The binder covers a patch on a bacterial putative restriction endonuclease domain-containing protein. This surface takes in a short strand near the N-terminus, a proline-rich loop and a neighbouring helix with several charged side chains.

The target sequence is: MSAGFVTAADLQLQLGGIPLERIRLVPPPGMATDDDAMEVKDREGRTCEVIDGVLVEKAMGVFESRLAIVLAYFIERYLDSHDLGIALGADGLVRISATRSRAPDVSFVKWSKLPNRKFPAAPVPNLVPDLAVEVLSRDNTRAEMDAKLDDYFTAGVRAVWIIDPKRESAEVYESRHSSLTIGMDGTLVADGLLPGFQLSMRELFDRAGNR

The starting design, a 72-residue minibinder, is: GAEELARLLAELIEAAAKHPENESKVENAVRYATRRGERHPGDIPRLIRWVRKLVEFVRRGIDLAVHFILPN

This is the structural model for those sequences.
Amino acid sequence: MSAGFVTAADLQLQLGGIPLERIRLVPPPGMATDDDAMEVKDREGRTCEVIDGVLVEKAMGVFESRLAIVLAYFIERYLDSHDLGIALGADGLVRISATRSRAPDVSFVKWSKLPNRKFPAAPVPNLVPDLAVEVLSRDNTRAEMDAKLDDYFTAGVRAVWIIDPKRESAEVYESRHSSLTIGMDGTLVADGLLPGFQLSMRELFDRAGNR
Amino acid sequence: GAEELARLLAELIEAAAKHPENESKVENAVRYATRRGERHPGDIPRLIRWVRKLVEFVRRGIDLAVHFILPN
């Protein structure tokens, strides 16, 4: 029984209309594993997520990277006086379900998920962050972000922030279908995860933009 | 078998020499199929079907970046 082949267009649509350049041909779509993602990283320096056996390259530009590092700084500064866990950066690939491994641009992980406050030895640990943050780039699509939201909340992520540098806004999700959109006059808070954490959107963007 | 997979991989490398737009993807495919075939011999028939399709596409000058070939 011979199954037909899947076209690039069909797979692209399934993955939310992302650019074909982000979809890896090797391993064949449907056969990729976390080990394959690590092989690409080792050989090419590219971070890929694993989505139902498909390697998908992360989209991240220079300013998006800058925003992510500045946000991680503010979270870690808060953690200096609130010993609740750690922040992770954009290249920390974690297995959040049997078929999905993700690398949020910034994440926060409570100490309760890190036995003895140590990272697991595995290169791609089974680890569901408590906060996941995505910084949109021009190569992301809404459908791709919706799939990430589904993955994160199904896996047990407690909050997701989607930061849009183009609109200078953030969508703050505390559950899959409950969100608040804030602009430059708004404040990022995470009352259930980071009590007392407050970060002005204007302060975040001004610092990231060297203003 | 493993012998047929090796033969097809050699054909893929030869075909890629005439189509430099696919050279890096062919190199990656050869590395992957070799490792997977050694670690998971039960996958060799699927890898053979996949590599055979890759040889066909590369010989025709088809850019692998825009066409995916899934194993049966």
């Amino acid at each position: 029984m011979s199954a037909g082949f899947v076209t690039a267009a069909d797979l692209q649509l399934q993955l939310g209309g992302i650019p074909l350049e982000r979809i890896r041909l090797v391993p064949p779509p449907g056969m990729a594993t976390d080990d394959d993602a690590m092989e690409v990283k080792d050989r090419e320096g590219r971070t890929c997520e694993v989505i139902d056996g498909v390697l998908v390259e992360k989209a991240m530009g220079v300013f998006e990277s800058r925003l992510a590092i500045v946000l991680a700084y503010f979270i870690e500064r808060y953690l200096d006086s609130h010993d609740l866990g750690i922040a992770l950066g954009a290249d920390g690939l974690v297995r959040i379900s049997a078929t999905r491994s993700r690398a949020p641009d910034v994440s926060f992980v409570k100490w309760s998920k890190l036995p003895n406050r140590k990272f697991p030895a595995a290169p791609v640990p089974n680890l569901v962050p408590d906060l996941a943050v995505e910084v949109l780039s021009r190569d992301n699509t809404r459908a791709e972000m919706d799939a990430k939201l589904d993955d994160y909340f199904t896996a047990g992520v407690r909050a997701v922030w989607i930061i849009d540098p183009k609109r200078e806004s953030a969508e703050v999700y505390e559950s899959r279908h409950s969100s608040l959109t804030i602009g430059m006059d708004g404040t990022l808070v995470a009352d259930g995860l980071l009590p007392g954490f407050q970060l002005s959107m204007r302060e975040l963007f001004d610092r990231a933009g060297n203003r | 078998g493993a012998e047929e997979l090796a033969r097809l991989l050699a054909e893929l490398i030869e075909a890629a020499a005439k189509h430099p737009e696919n050279e890096s993807k062919v190199e990656n495919a050869v590395r992957y199929a070799t490792r997977r075939g050694e670690r998971h011999p039960g996958d060799i028939p699927r890898l053979i079907r996949w590599v055979r399709k890759l040889v066909e596409f590369v010989r025709r000058g088809i850019d692998l970046a825009v066409h995916f070939i899934l194993p049966n």

All structures and binding outcomes here come from a prediction model, and none has been measured. Each candidate makes one edit to the template, meaning the best design so far.

The first candidate carries R31E, in the binder's second helix, and scores below the starting design. The edit turns a positive side chain into a negative one, but neither version can be placed on the target reliably, so there are no contacts to explain the drop. The binder keeps Arg31.

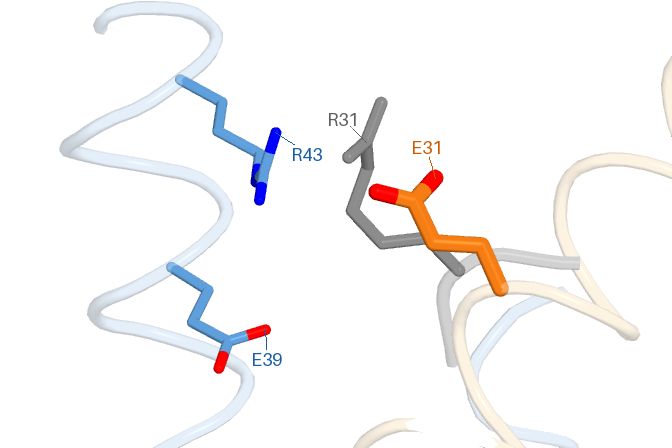
R31E is shown with target Glu39 and Arg43, with the old side chain gray, the new one orange and target residues blue, as in all the close-ups. The close-ups each come from a single predicted structure, whose polar contacts are dashed; the text follows the consensus of the predictions, so the two can differ.

With Y32W, one position along, the modelled interface improves greatly, and this candidate becomes the template. The tyrosine version has no dependable placement, whereas binder Trp32 lies against target Val26, Pro27, Pro28 and Met31 and forms a hydrogen bond to target Asp36. Tryptophan probably suits this spot in two ways: its broad indole covers the nonpolar loop, where prolines make good partners for an aromatic face, and its ring NH can donate to a carboxylate. Tyrosine also has a ring and a donor, but offers less surface and a different geometry.

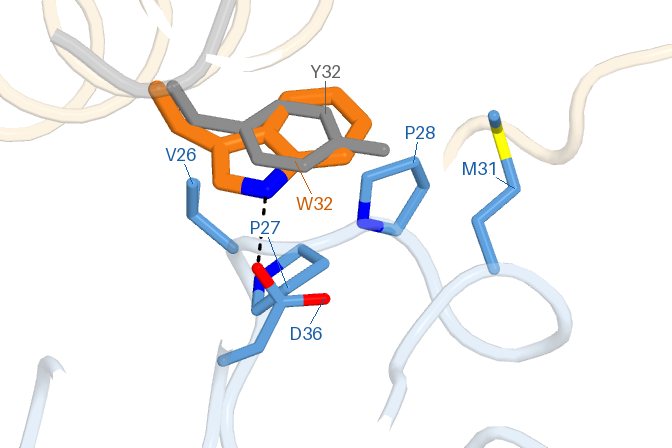
Y32W is shown with target Val26, Pro27, Pro28, Met31 and Asp36.

H67S, in the binder's strand, scores about level with the template and is not carried forward. Neither histidine nor serine holds a consistent contact with the target. Elsewhere, binder Asp43 picks up target Met31 and binder Trp50 picks up target Val26, while binder Leu70 loses target Val6, a reshuffling with no apparent net effect.

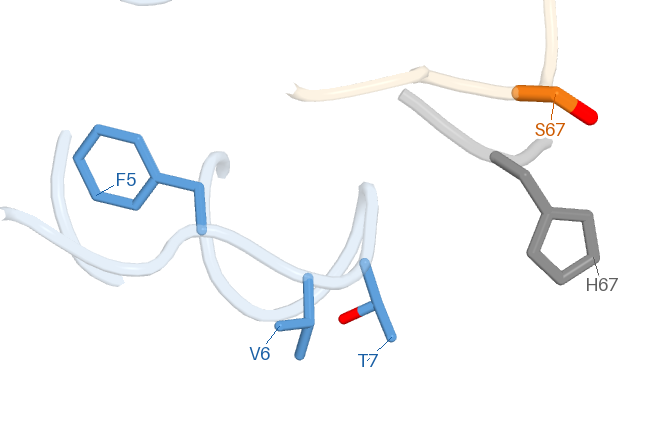
H67S appears beside target Phe5, Val6 and Thr7.

The next candidate, I62T, leaves the modelled interface essentially unchanged, so Ile62 stays. This position is in a binder loop, and neither the isoleucine nor the smaller, more polar threonine engages the target in a lasting way.

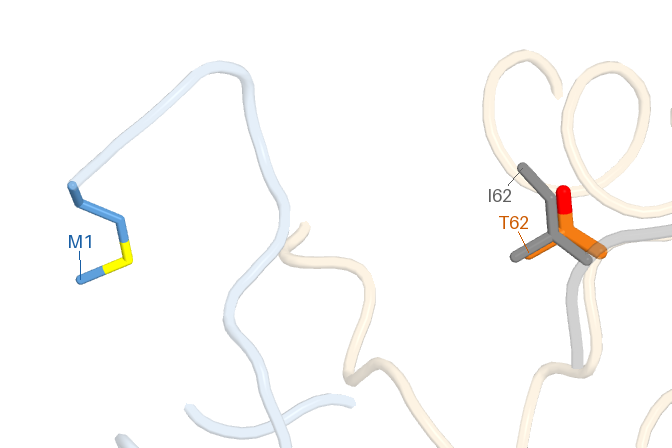
I62T is drawn with target Met1.

I62M, at the same position, is also on a par with the template. Methionine is longer and more flexible than isoleucine, but it finds no regular partner on the target either. Together the two edits suggest that the interface asks little of this side chain.

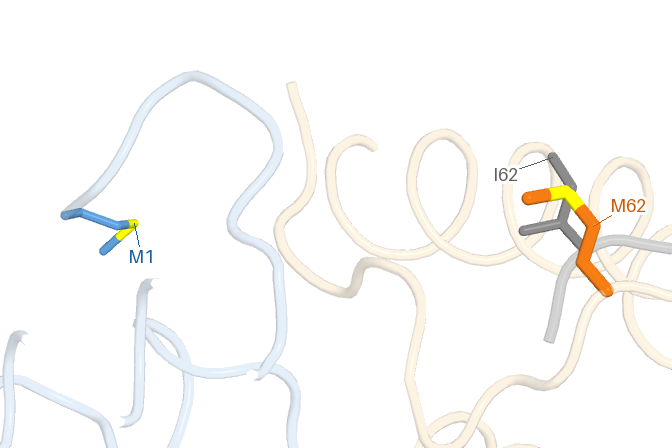
I62M is drawn with target Met1.

W32L returns to the second helix, and the modelled interface deteriorates sharply. The template's Trp32 contacts target Val26, Pro27, Pro28, Met31 and Asp36, but with leucine the binder no longer settles into a credible position. Leucine is hydrophobic, yet has neither a flat ring nor a side-chain donor. Since tyrosine also fares poorly, the site seems to need the size and shape of the indole, and Trp32 is retained.

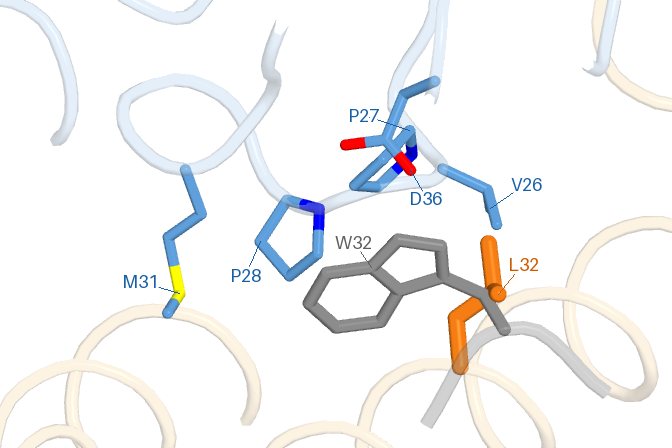
W32L is shown among target Val26, Pro27, Pro28, Met31 and Asp36.

R46E reverses a charge in the third helix and makes no real difference to the score, so the template stands. Binder Arg46 rests against target Met31, and glutamate does the same. The contact probably relies on the methylene groups that both side chains have, which would explain why the charge at the tip matters so little. Binder Leu70 also gains a contact with target Gly4, without evident benefit.

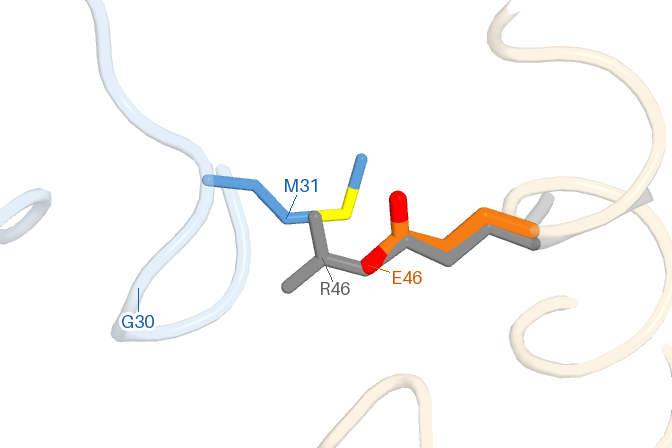
R46E appears with target Gly30 and Met31.

The candidate with R35F, in the second helix, is far inferior by the score. In the template, binder Arg35 lies along target Glu39 and forms a salt bridge with it. With phenylalanine there is no trustworthy arrangement of the complex. A likely reason is that the edit removes a charge pair and offers an acidic surface only a nonpolar ring in exchange. Arg35 stays.

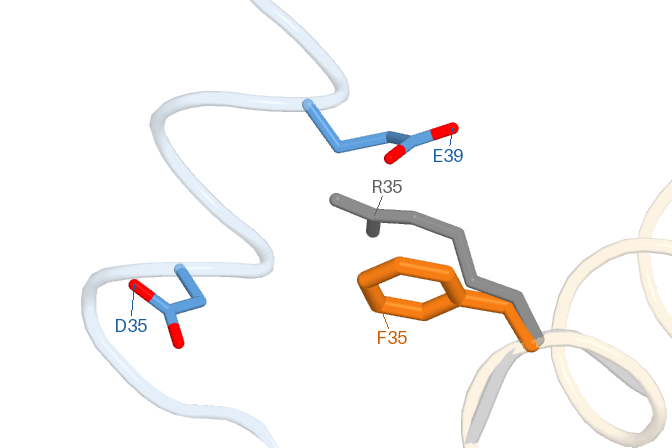
R35F is shown with target Asp35 and Glu39.

R60I, in the third helix, scores neither clearly above nor below the template and is set aside. Neither residue keeps up a contact with the target, which fits the indifference to such a large change in chemistry. Binder Asp43 comes against target Met31 in this model, again to no clear advantage.

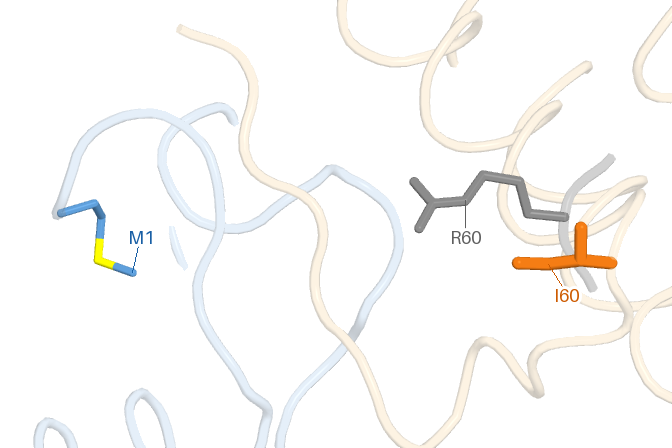
R60I is drawn with target Met1.

With H67N, the modelled interface holds steady. Asparagine just grazes target Leu25, where histidine has no regular partner. So light a touch apparently adds little, and the template keeps His67.

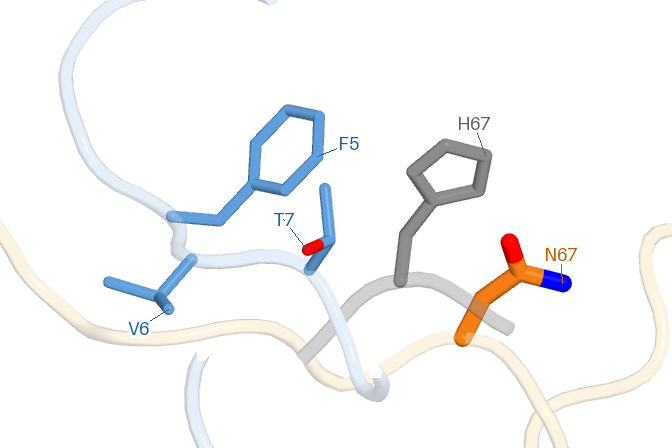
H67N appears beside target Phe5, Val6 and Thr7.

R35Y scores below the template. The binder still has a defined position, but its Tyr35 only brushes target Glu39, and the arginine's salt bridge and close packing are gone. The hydroxyl may make tyrosine more acceptable than phenylalanine beside a carboxylate, which would account for the milder loss. Neither ring supplies a positive charge, and Arg35 is kept.

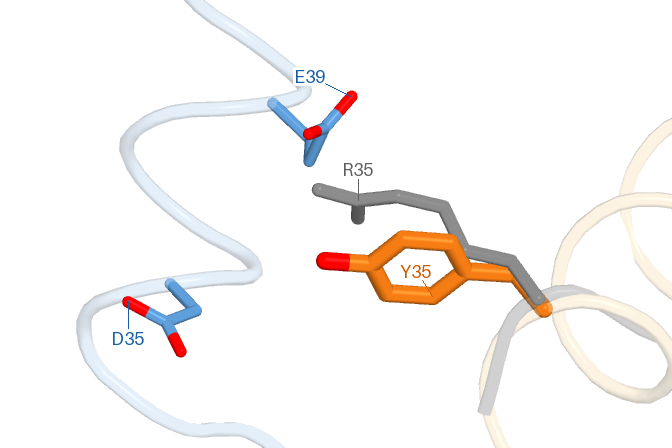
R35Y is shown with target Asp35 and Glu39.

Under R36T, the neighbouring edit in that helix, the modelled interface deteriorates severely. Binder Arg36 donates a hydrogen bond to the backbone of target Met31 and makes a salt bridge with target Asp36, so it engages two of the residues that binder Trp32 meets. The threonine version cannot be placed with confidence. Short and uncharged, threonine presumably cannot span the target's loop and helix as arginine does, and its branching is also less favorable in a helix. The template is unchanged.

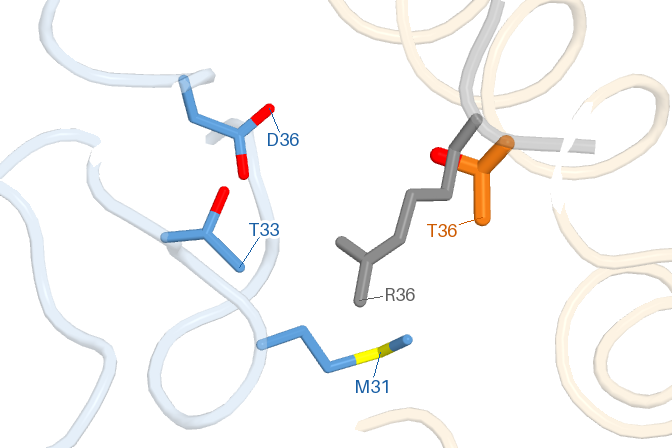
R36T is drawn with target Met31, Thr33 and Asp36.

A29G, also in the second helix, is inferior by the score and is dropped. Alanine and glycine both make only glancing contact with target Val26, so the contacts do not explain the result. One possibility is that glycine's flexibility destabilizes the helix that presents binder Trp32, Arg35 and Arg36.

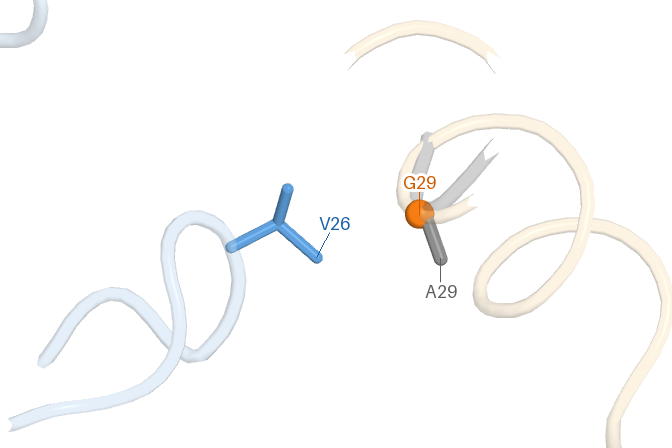
A29G appears with target Val26.

The H67Q candidate roughly ties with the template and does not replace it. Glutamine makes a faint contact with target Ala8 that histidine lacks. Serine, asparagine and glutamine all perform much like histidine, so this strand position appears to accept polar side chains of various sizes.

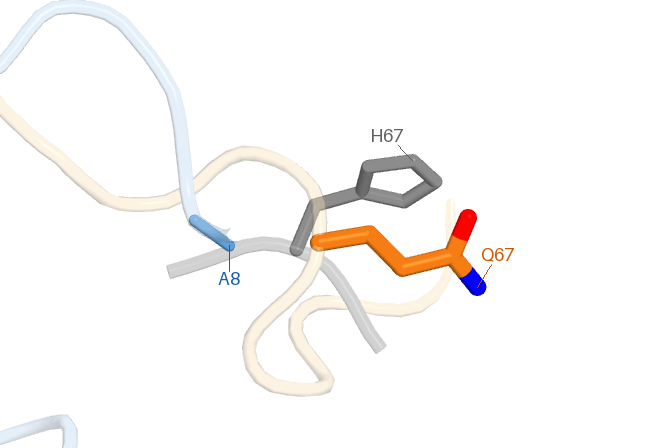
H67Q is shown with target Ala8, with the old binder laid onto the new pose.

K25F, earlier in the second helix, scores above the template and takes its place. Binder Lys25 contacts target Leu25 alone, while Phe25 lies against both Leu25 and Val26 of the target. These are aliphatic side chains with nothing to offer a charged amine. The phenyl ring probably buries more of them, extending the hydrophobic patch around binder Trp32. The template now carries Y32W and K25F.

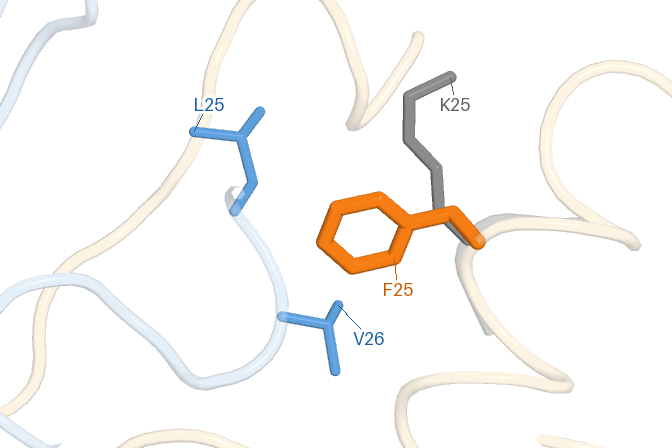
K25F is drawn with target Leu25 and Val26.

R46K leaves the score about where it is, and Arg46 remains. Lysine leans on target Met31 just as arginine does, and as glutamate does in the earlier candidate. This supports the idea that the hydrocarbon stem of the side chain provides the contact.

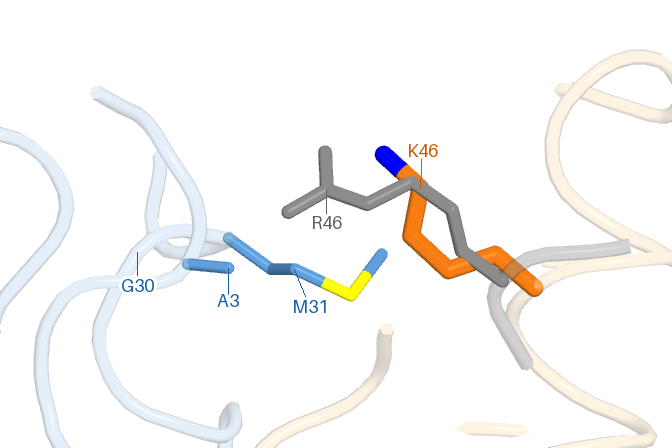
R46K appears with target Ala3, Gly30 and Met31.

The candidate with F68V, in the binder's strand, is superior by the score and becomes the template. Binder Phe68 touches target Thr7, Ala8, Leu11, Leu25 and Pro29, and valine keeps Ala8, Leu25 and Pro29 of these. In exchange, main-chain hydrogen bonds appear between binder Val68 and target Val6, and between binder Val66 and target Ala8. Valine favors an extended backbone, and its smaller size may let the two strands come close enough to pair. That pairing seems to be worth more than the lost side-chain packing.

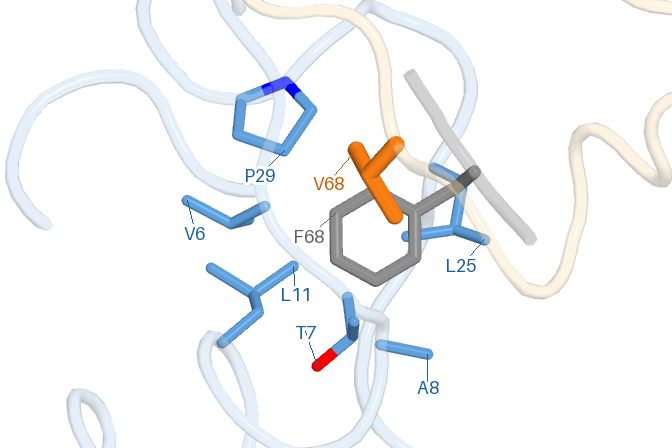
F68V is shown with target Val6, Thr7, Ala8, Leu11, Leu25 and Pro29.

With F57L, in the third helix, the modelled interface deteriorates. Binder Phe57 sits against target Phe5, and leucine holds no consistent contact in its place, probably because it lacks the ring's reach and flat face. Elsewhere, binder Arg35 loses its packing against target Glu39. Binder Trp50 gains target Val26, and binder Val68 gains packing with target Val6 and Thr7, but these additions evidently do not compensate. Phe57 stays.

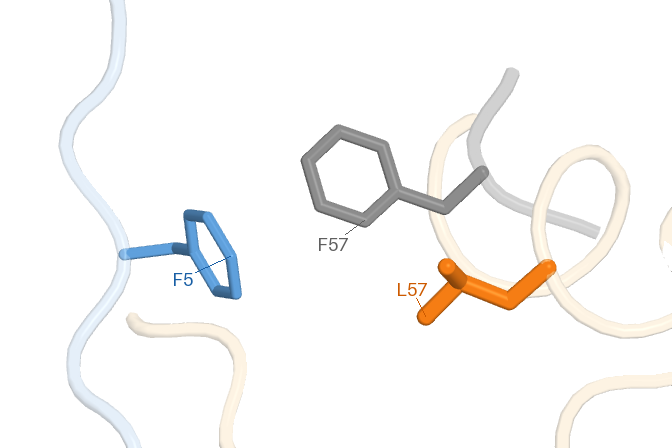
F57L is drawn with target Phe5.

The best design of the series combines K25F, Y32W and F68V. It scores far above the start, and its interface is predicted with confidence.

Its sequence is: GAEELARLLAELIEAAAKHPENESFVENAVRWATRRGERHPGDIPRLIRWVRKLVEFVRRGIDLAVHVILPN

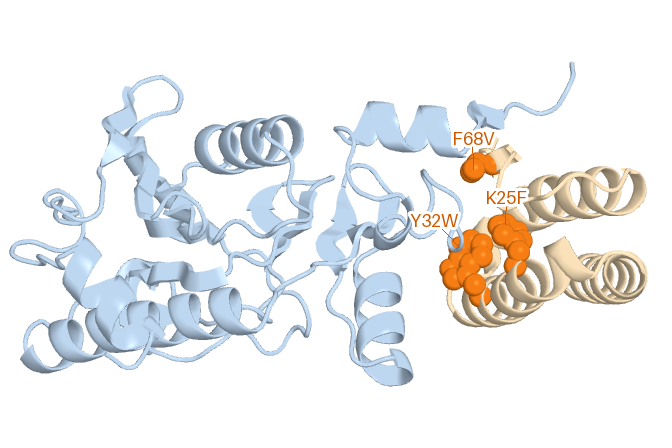
The whole final complex is shown with the target pale blue, the binder pale orange and the side chains that differ from the start as orange spheres.

For this target, the predictions favor a helix that covers the nonpolar loop with aromatic rings and meets the adjacent acids with positive charge. That means tryptophan at binder position 32, over the target's Pro27 and Pro28, and phenylalanine at 25, against the target's Leu25 and Val26. Arginines at binder positions 35 and 36 pair with target Glu39 and Asp36, respectively. Along the target's N-terminal strand, the models prefer a compact valine at binder position 68, with backbone hydrogen bonds from binder Val66, Val68 and Leu70, and a phenylalanine at 57 to meet target Phe5. Binder Asn28, Trp50, Leu70 and Pro71 also contact the proline-rich loop, though no candidate tests them.

Binder positions 46, 60, 62 and 67 tolerate the edits tried, with no predicted gain. The predictions disfavor tyrosine or leucine at 32, phenylalanine or tyrosine at 35, threonine at 36, glycine at 29 and leucine at 57. They also give no support to glutamate at 31: although binder Arg31 lies near the like-charged target Arg43 in the final model, the reversal scores lower in the starting design, the only background in which it is tested.